The target is a DUF2325 domain-containing protein from unclassified Sorangiineae.

Target sequence: MIKKPRVVFVGGVERVERSLKASGEELGVDVDVHAGHMQGNAGTRLAALVRRADLVILVTGVNSHNAVQTAKKEAARNGTPLQIMKFCGAAVARALIAEVARGAAAA

Starting nanobody, numbered sequentially like the target: QVQLVESGGGLVQAGGSLRLSCAASGFTQIILSIHWYRQAPGKEREWVAAISVLIRRIHYADSVKGRFTISRDNAKNTVYLQMNSLKPEDTAVYYCNVNAQTEEIPLLTYWGQGTQVTVSS

This is the structural model for those sequences.
């Protein structure tokens, strides 16, 4: 059996987080959003989110070099699929969620 | 220029096997998913199998589970459909389908021209 997939967005979609989570809930996809900030314990939180994700979307145009490297290293360590994008608008993000939902379900 | 070219179809007796290939070229987009569909004369197109590239998962229609296997050779940019224990009802044109994305375009869909599979009783 395949569990509900989890997608983590790192940067770029913070302002639409509620909308993306709502879309995910409707489609059977767990959506997490990390702003890409590395102050305090945010870097540890980023690594934890990546570890539990089935897919990480890393938006490099709005993230620090440190956040990008941390996400890459943690995804590689865990074998987590990582899709790198320079930008990721709301429509593109929703399409990614929908495609993940379709791929998790029997067609 | 994006191209999808199916091959490997033909005539086979019931109980036999065929391996279909879908050779992909010219993709610069983000590949989201890869599918096989089939369409028999006078019927609607039917989904057969898929690879969700984003989450590395594979799915099959109930009618083909246990008989068909989808796989991908990334080095050759080729997707395969191994079809075993073929039945006359598997007779159809088989199509390769790719869903892709750019940073600006949420969904782009590509289809191959199809390859004929005929299973005689």
């Amino acid at each position: 059996m395949i569990k509900k997939p989890r997608v983590v967005f790192v940067g770029g979609v913070e302002r639409v987080e509620r909308s993306l989570k709502a879309s995910g809930e409707e489609l059977g996809v767990d959506v997490d959003v990390h702003a890409g900030h590395m102050q305090g314990n945010a870097g540890t939180r980023l690594a934890a989110l990546v570890r539990r994700a089935d897919l990480v979307i890393l938006v490099t145009g709005v993230n620090s070099h440190n956040a990008v490297q941390t996400a890459k290293k943690e995804a590689a360590r865990n074998g987590t699929p990582l899709q790198i994008m320079k930008f990721c608008g709301a429509a593109v993000a929703r399409a990614l969620i929908a495609e993940v939902a379709r791929g998790a379900a029997a067609a | 220029q994006v191209q999808l070219v199916e091959s490997g179809g033909g005539l086979v007796q019931a109980g036999g096997s065929l391996r279909l290939s879908c050779a992909a070229s010219g993709f610069t987009q983000i590949i989201l998913s890869i599918h096989w569909y089939r369409q028999a004369p006078g019927k609607e197109r039917e989904w057969v199998a898929a690879i969700s590239v984003l989450i590395r998962r594979i799915h099959y229609a109930d009618s083909v589970k246990g008989r068909f296997t989808i796989s991908r050779d990334n080095a050759k940019n080729t997707v395969y459909l191994q079809m075993n224990s073929l039945k006359p009802e598997d007779t159809a044109v088989y199509y390769c389908n790719v869903n892709a994305q750019t940073e600006e375009i949420p969904l782009l869909t590509y289809w191959g021209q199809g390859t004929q599979v005929t299973v005689s009783s």

All structures here, and the effects of each sequence change, come from computation rather than measurement.

With I30→G in CDR1 and L54→F in CDR2, how does the nanobody compare with the running best, at this point the starting design? It is predicted to bind far worse. Its I30 rests against target Q83 and M85, and its L54 sits among the hydrophobic target residues L55, L96 and V100. The candidate has no reliable pose. Glycine removes one packing side chain and phenylalanine may crowd the other site, so either replacement could be responsible.

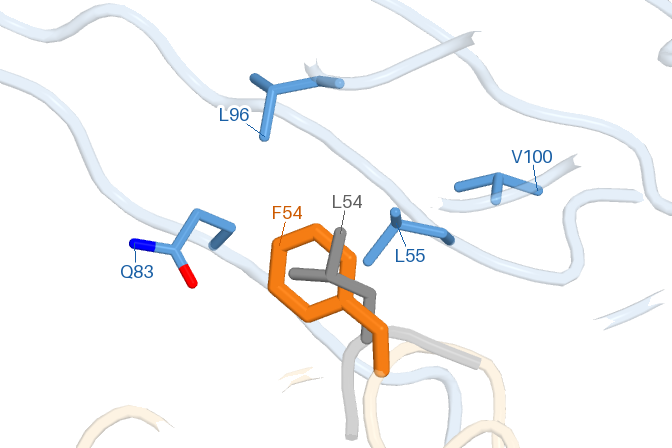
L54→F beside target L55, Q83, L96 and V100, with the old side chain gray, the new one orange and target residues blue. Each close-up shows one of several predicted models, with close polar atoms joined by dashes; some don't hold up in repeat predictions, and the text doesn't count them.

Does a candidate with L32→A in CDR1, L54→I in CDR2 and E103→Q in CDR3 outperform the running best? No, its predicted binding is far weaker. Binder L32 lies against target E99, while binder E103 touches target K86 and hydrogen-bonds to its backbone. No placement is convincing afterward. A shorter side chain at 32, different branching at 54 and the lost charge at 103 might each contribute.

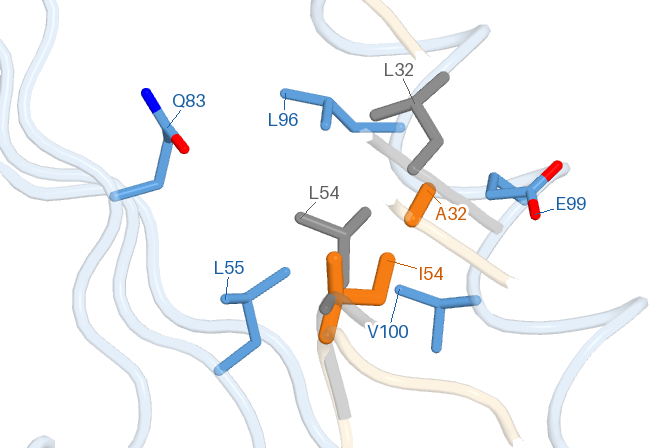
L54→I and L32→A near target L55, Q83, L96, E99 and V100.

Do R57→W in CDR2 and P106→Q in CDR3 impair binding? Yes, severely, according to the prediction. Binder R57 touches target I2 and forms a salt bridge with target D54, and binder P106 rests on target A91. Tryptophan cannot form that bridge, and glutamine lacks the ring that restrains the loop. With the new pose uncertain, their effects cannot be separated.

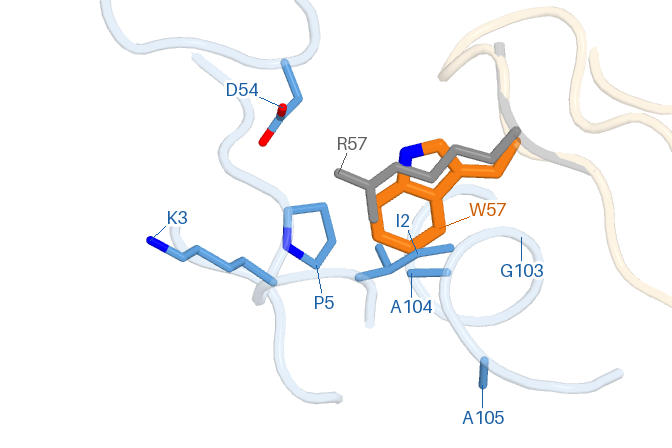
R57→W, overlaid on the earlier pose, near target I2, D54, G103 and A104.

After H35→K in CDR1, H59→Y in CDR2 and P106→L in CDR3, how does the nanobody compare with the running best? It is expected to bind worse. Its residue 35 goes from grazing target E99 to contacting target G103. Its H59 hydrogen-bonds to the backbone of target G103 and packs against G103 and A104, whereas tyrosine contacts target R102 instead. Leucine at 106 lets go of target A91, and binder I30, S52 and I55 each lose a contact. These losses plausibly outweigh the gains, which include binder N99 packing against target E99.

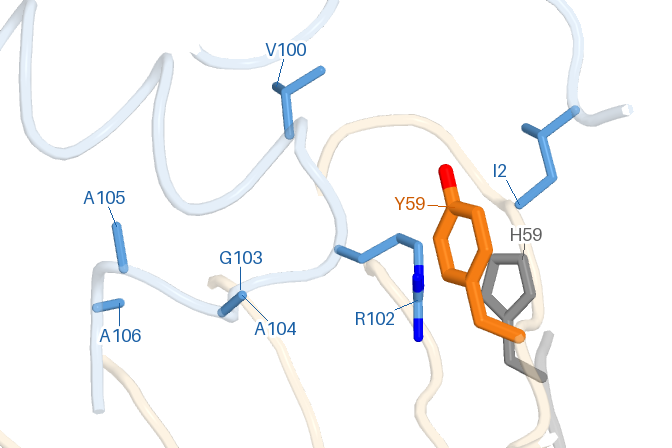
H59→Y near target R102, G103, A104 and A106.

Does the candidate carrying L54→V and R57→L, both in CDR2, surpass the running best? No, it is predicted to fall far behind, and its position on the target is unresolved. Valine has less reach than leucine toward target L55, L96 and V100, and leucine at 57 offers no charge to target D54. Both new residues are hydrophobic, but that alone is evidently not enough.

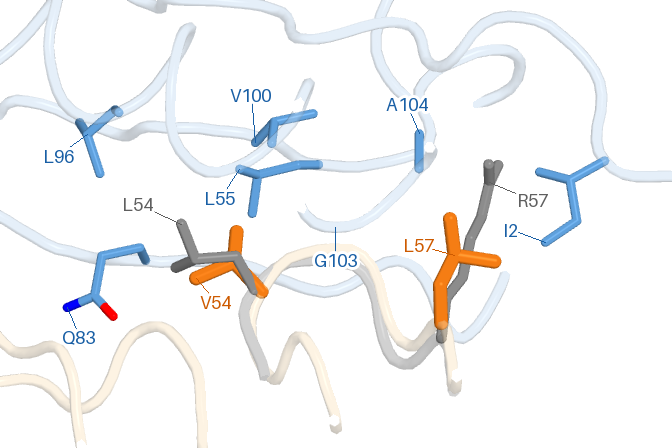
L54→V and R57→L, overlaid on the earlier pose, near target I2, L55, L96 and V100.

Is binding harmed by R57→F in CDR2 together with N99→S and E103→I in CDR3? Yes, the modelled loss is large. The original residues make polar links to target D54, target E99 and the backbone of target K86, respectively. Phenylalanine and isoleucine have no hydrogen-bonding side chains, and serine is shorter than asparagine. Disturbing these links together may explain why no dependable pose emerges.

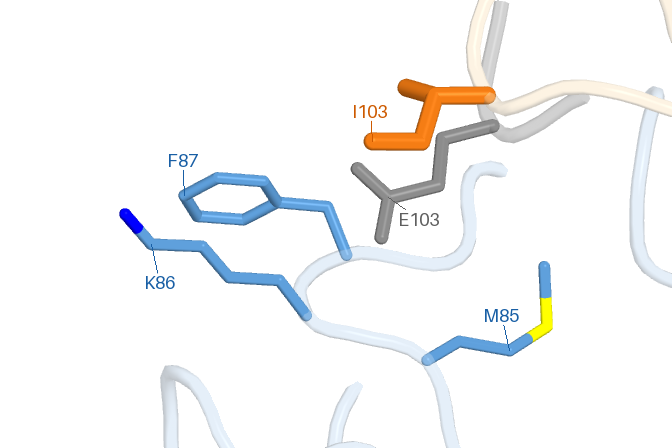
E103→I, overlaid on the earlier pose, beside target M85, K86 and F87.

Following S52→T and R57→K in CDR2, how does the candidate measure up to the running best? Its predicted binding is much worse. Binder S52 lies against target G103, where threonine's branch might fit awkwardly. Lysine keeps the charge that pairs with target D54, but not arginine's broad, flat tip. These conservative replacements leave no trustworthy pose, and the old contacts do little to explain so large a drop.

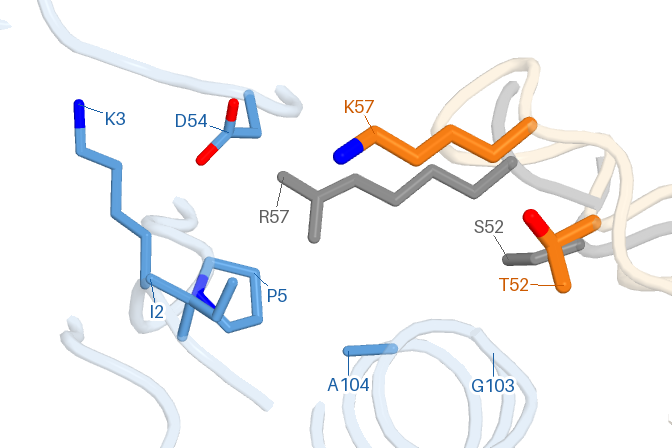
R57→K and S52→T near target I2, D54, G103 and A104.

Does E104→Y in CDR3 put the nanobody ahead of the running best? No, the two are predicted to be on par. The glutamate has no lasting contact, while tyrosine settles against target F87, a natural aromatic partner. Meanwhile, the binder's framework residue W47 loses target A107, and its R57 loses the salt bridge to target D54. Gain and losses may cancel, and the starting design remains the running best.

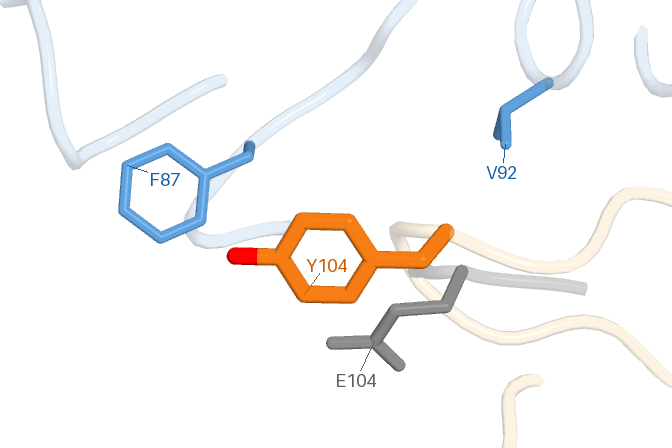
E104→Y beside target F87 and V92.

Does S52→D in CDR2 weaken binding? Yes, it is computed to weaken it greatly, leaving no credible pose. The serine sits against target G103, a helical turn from target E99. A carboxylate here would probably be partly buried and close to another negative charge, both of which are costly.

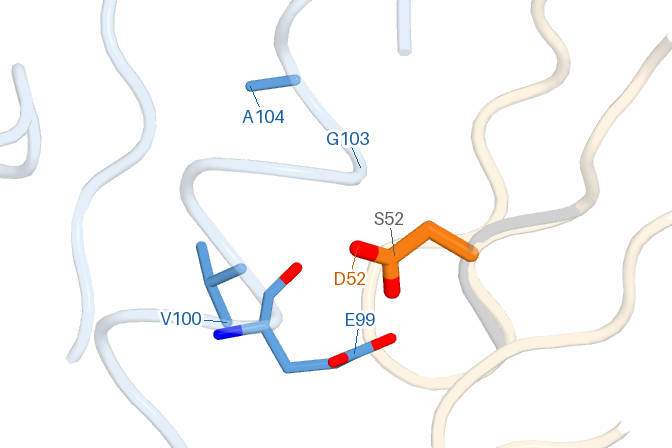
S52→D, overlaid on the earlier pose, near target E99, V100, G103 and A104.

With Q101→V, E103→D and E104→Y in CDR3, how does the nanobody compare with the running best? It is predicted to bind better, and all three replacements carry forward. Binder Q101 hydrogen-bonds to the backbone of target V92 and packs against V92 and L96, whereas valine only brushes L96. Binder residue 103 moves from target K86 to F87, which Y104 also contacts. Elsewhere, binder L54 trades target V100 for Q83, S52 leaves target G103, and the R57 salt bridge disappears. Since tyrosine alone makes little difference, the gain seems to need at least one of the shorter side chains, perhaps to help the loop settle against target F87.

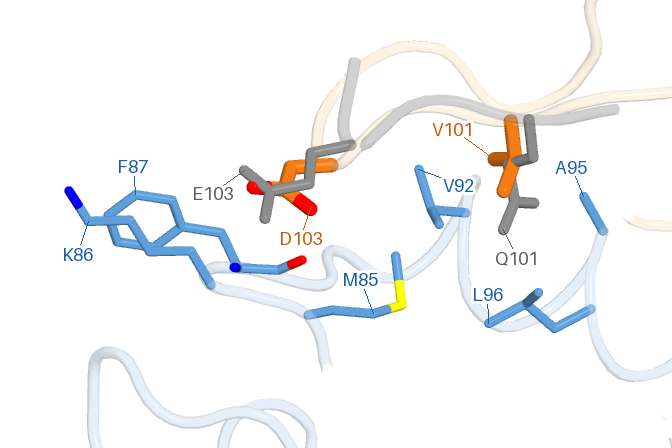
E103→D and Q101→V near target K86, F87, V92 and L96.

Does adding I30→K in CDR1 and N99→K in CDR3 improve on the running best? Yes, predicted binding is stronger, and this candidate takes its place. Binder K30 keeps the contacts with target Q83 and M85, presumably through its hydrocarbon stem. Binder K99 gives up asparagine's hydrogen bond to target E99 and only skims E99 and R102. The benefit may be indirect, since binder L32 now packs against target L96 and binder D103 hydrogen-bonds to the backbone of target K86. Neither lysine can be credited alone.

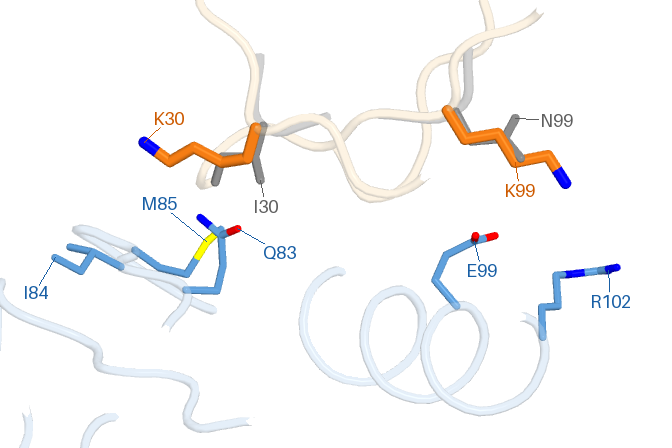
I30→K and N99→K near target Q83, M85, E99 and R102.

Do L32→T in CDR1, R57→S in CDR2 and K99→R in CDR3 impair binding? Yes, the prediction is far poorer, with no well-defined pose. Threonine offers less hydrophobic surface than the leucine lying on target L96 and E99. Binder R57 and K99 touch the target only lightly by now, so their contacts say little about what serine and arginine disturb.

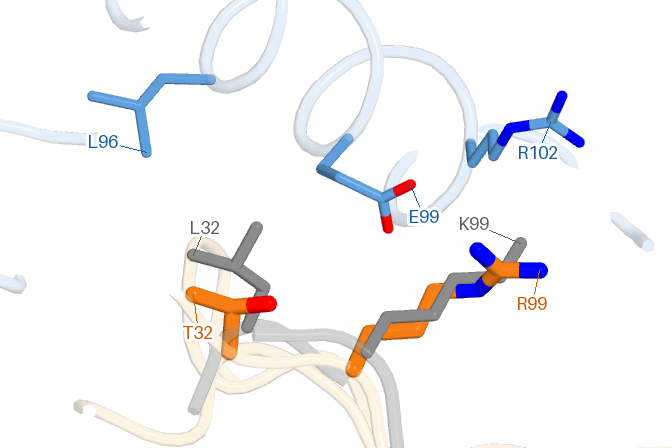
K99→R and L32→T, overlaid on the earlier pose, near target L96, E99 and R102.

After D103→M in CDR3, how does the nanobody stand against the running best? It is expected to bind far worse and cannot be placed reliably. The aspartate hydrogen-bonds to the backbone of target K86 and contacts both K86 and F87. Methionine could pack there but has no carboxylate. With glutamine and isoleucine also appearing only in much weaker candidates, this suggests a preference for an acid.

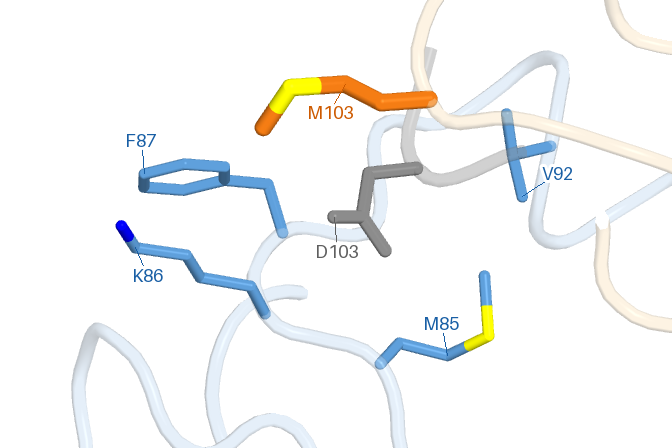
D103→M, overlaid on the earlier pose, near target M85, K86, F87 and V92.

Does S52→Y in CDR2 lift the nanobody above the running best? Yes, it is predicted to bind better and becomes the new running best. Serine reaches only target G103, while tyrosine spreads across target E99, R102 and G103. Glycine leaves the helix surface open, which probably suits a flat, uncharged ring better than aspartate's charge or threonine's branch. The gain comes even though binder L32 and L54 lose target L96 and binder W47 loses target A107.

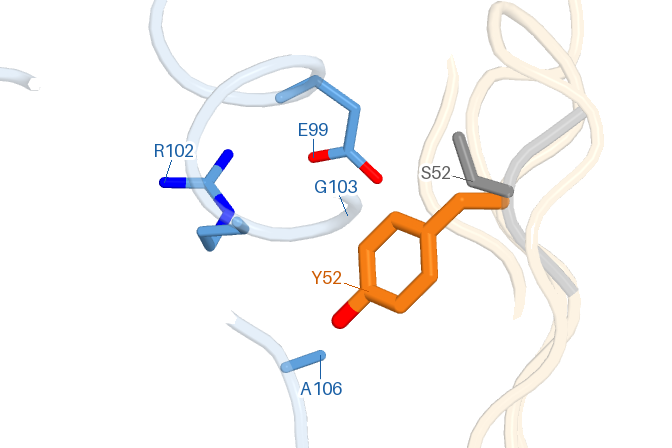
S52→Y beside target E99, R102, G103 and A106.

Is binding compromised by L32→F in CDR1 and L54→Q in CDR2? Yes, heavily in the prediction, and the pose becomes uncertain. Phenylalanine adds bulk where leucine meets target E99, and glutamine puts a polar amide where leucine meets target L55 and Q83. Both positions may depend on leucine's shape, although neither is changed on its own.

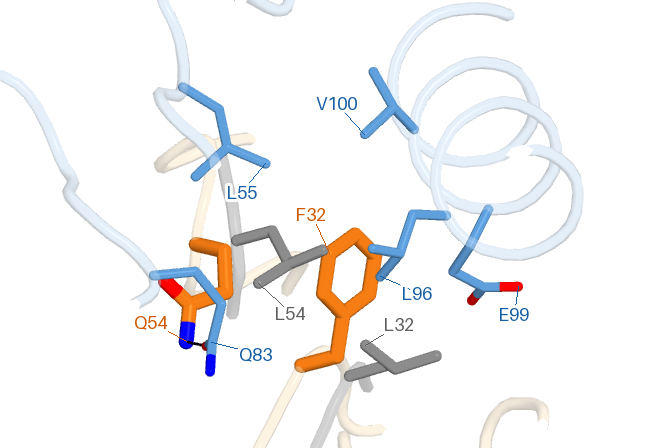
L32→F and L54→Q near target L55, Q83, L96 and E99.

Following P106→F in CDR3, how does the candidate compare with the running best? Its modelled binding is far worse. Proline nestles against target A91 and V92, but the larger phenylalanine keeps no stable contact, and a new one between binder H59 and target A107 does not compensate. Proline's compact ring probably both fits this spot and shapes the loop.

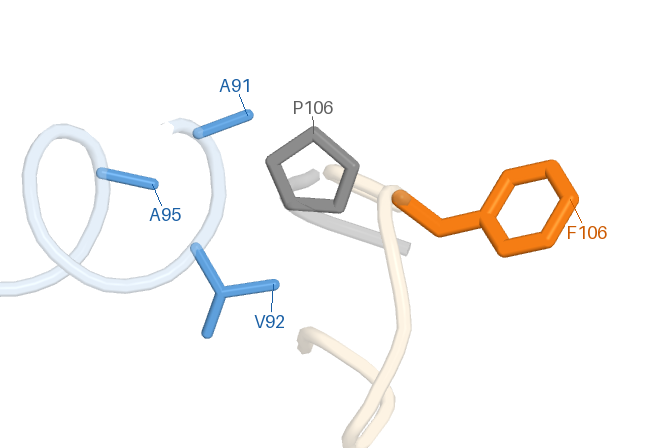
P106→F near target A91, V92 and A95.

Does a candidate with T102→I and P106→I in CDR3 outperform the running best? No, it is predicted to underperform by a wide margin. Binder T102 grazes target M85 and V92, and P106 rests on target A91 and V92, yet neither isoleucine holds a contact. Binder D103 also loses target K86 and F87, suggesting that the loop has shifted. New contacts, including a salt bridge from binder K99 to target E99 and binder L107 against target A95, do not make up the difference.

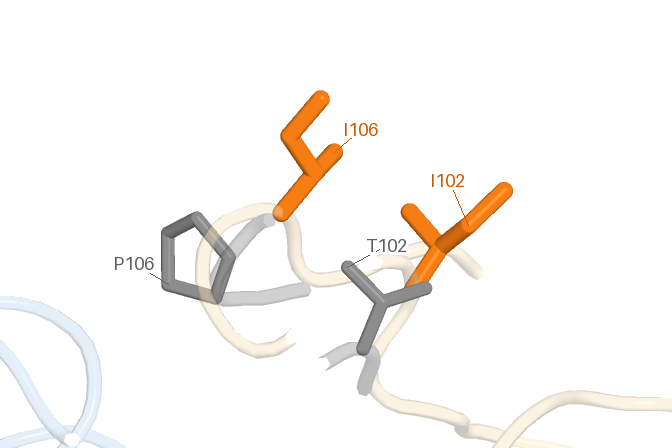
P106→I and T102→I, with the old binder overlaid on the new pose and no target residue near enough to draw.

The best design overall carries I30→K, S52→Y, N99→K, Q101→V, E103→D and E104→Y. It has a confidently modelled interface and is predicted to bind far better than the starting nanobody.

Final sequence: QVQLVESGGGLVQAGGSLRLSCAASGFTQKILSIHWYRQAPGKEREWVAAIYVLIRRIHYADSVKGRFTISRDNAKNTVYLQMNSLKPEDTAVYYCNVKAVTDYIPLLTYWGQGTQVTVSS

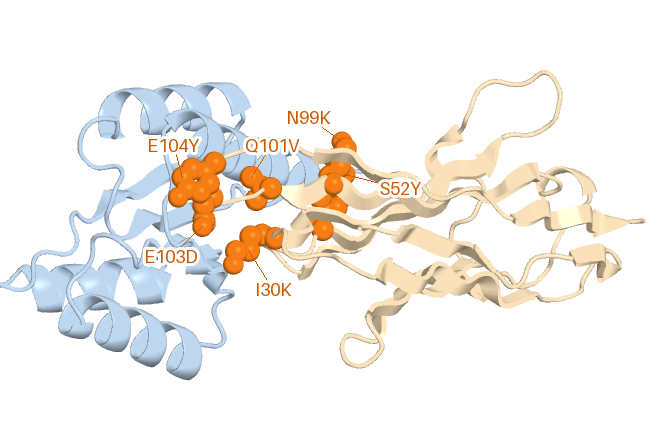
The final complex, with the target pale blue, the binder pale orange and the side chains that differ from the start as orange spheres.

The predictions favor a binder that covers the target's helix from A91 to A104 and grips the neighboring stretch from Q83 to F87. On the helix, they favor tyrosine at binder 52 across target E99, R102 and G103, and proline at 106 against target A91 and V92. In support, binder L32 and I55 pack on the helix, S33 hydrogen-bonds to target E99, and H59 hydrogen-bonds to the backbone of target G103.

Along the neighboring stretch, they favor an acid at binder 103 for the backbone of target K86, accompanied in the best design by Y104 on target F87 and V101 on target V92. Binder 30 needs no more than a side chain able to pack against target Q83 and M85, as isoleucine and lysine both do. Binder L54 contacts target L55 and Q83, while R56 hydrogen-bonds to the backbone of target G79. Lysine at binder 99 is favored only as part of a pair with K30, and its charge lies close to the like charge of target R102.

The clearest things to avoid are aspartate at binder 52, methionine at 103 and phenylalanine at 106, each predicted to be very damaging alone. Keeping binder L32, L54 and R57 is also prudent, since every candidate that replaces one fares far worse in the predictions. Those candidates all carry other replacements, however, and the R57 salt bridge itself appears dispensable.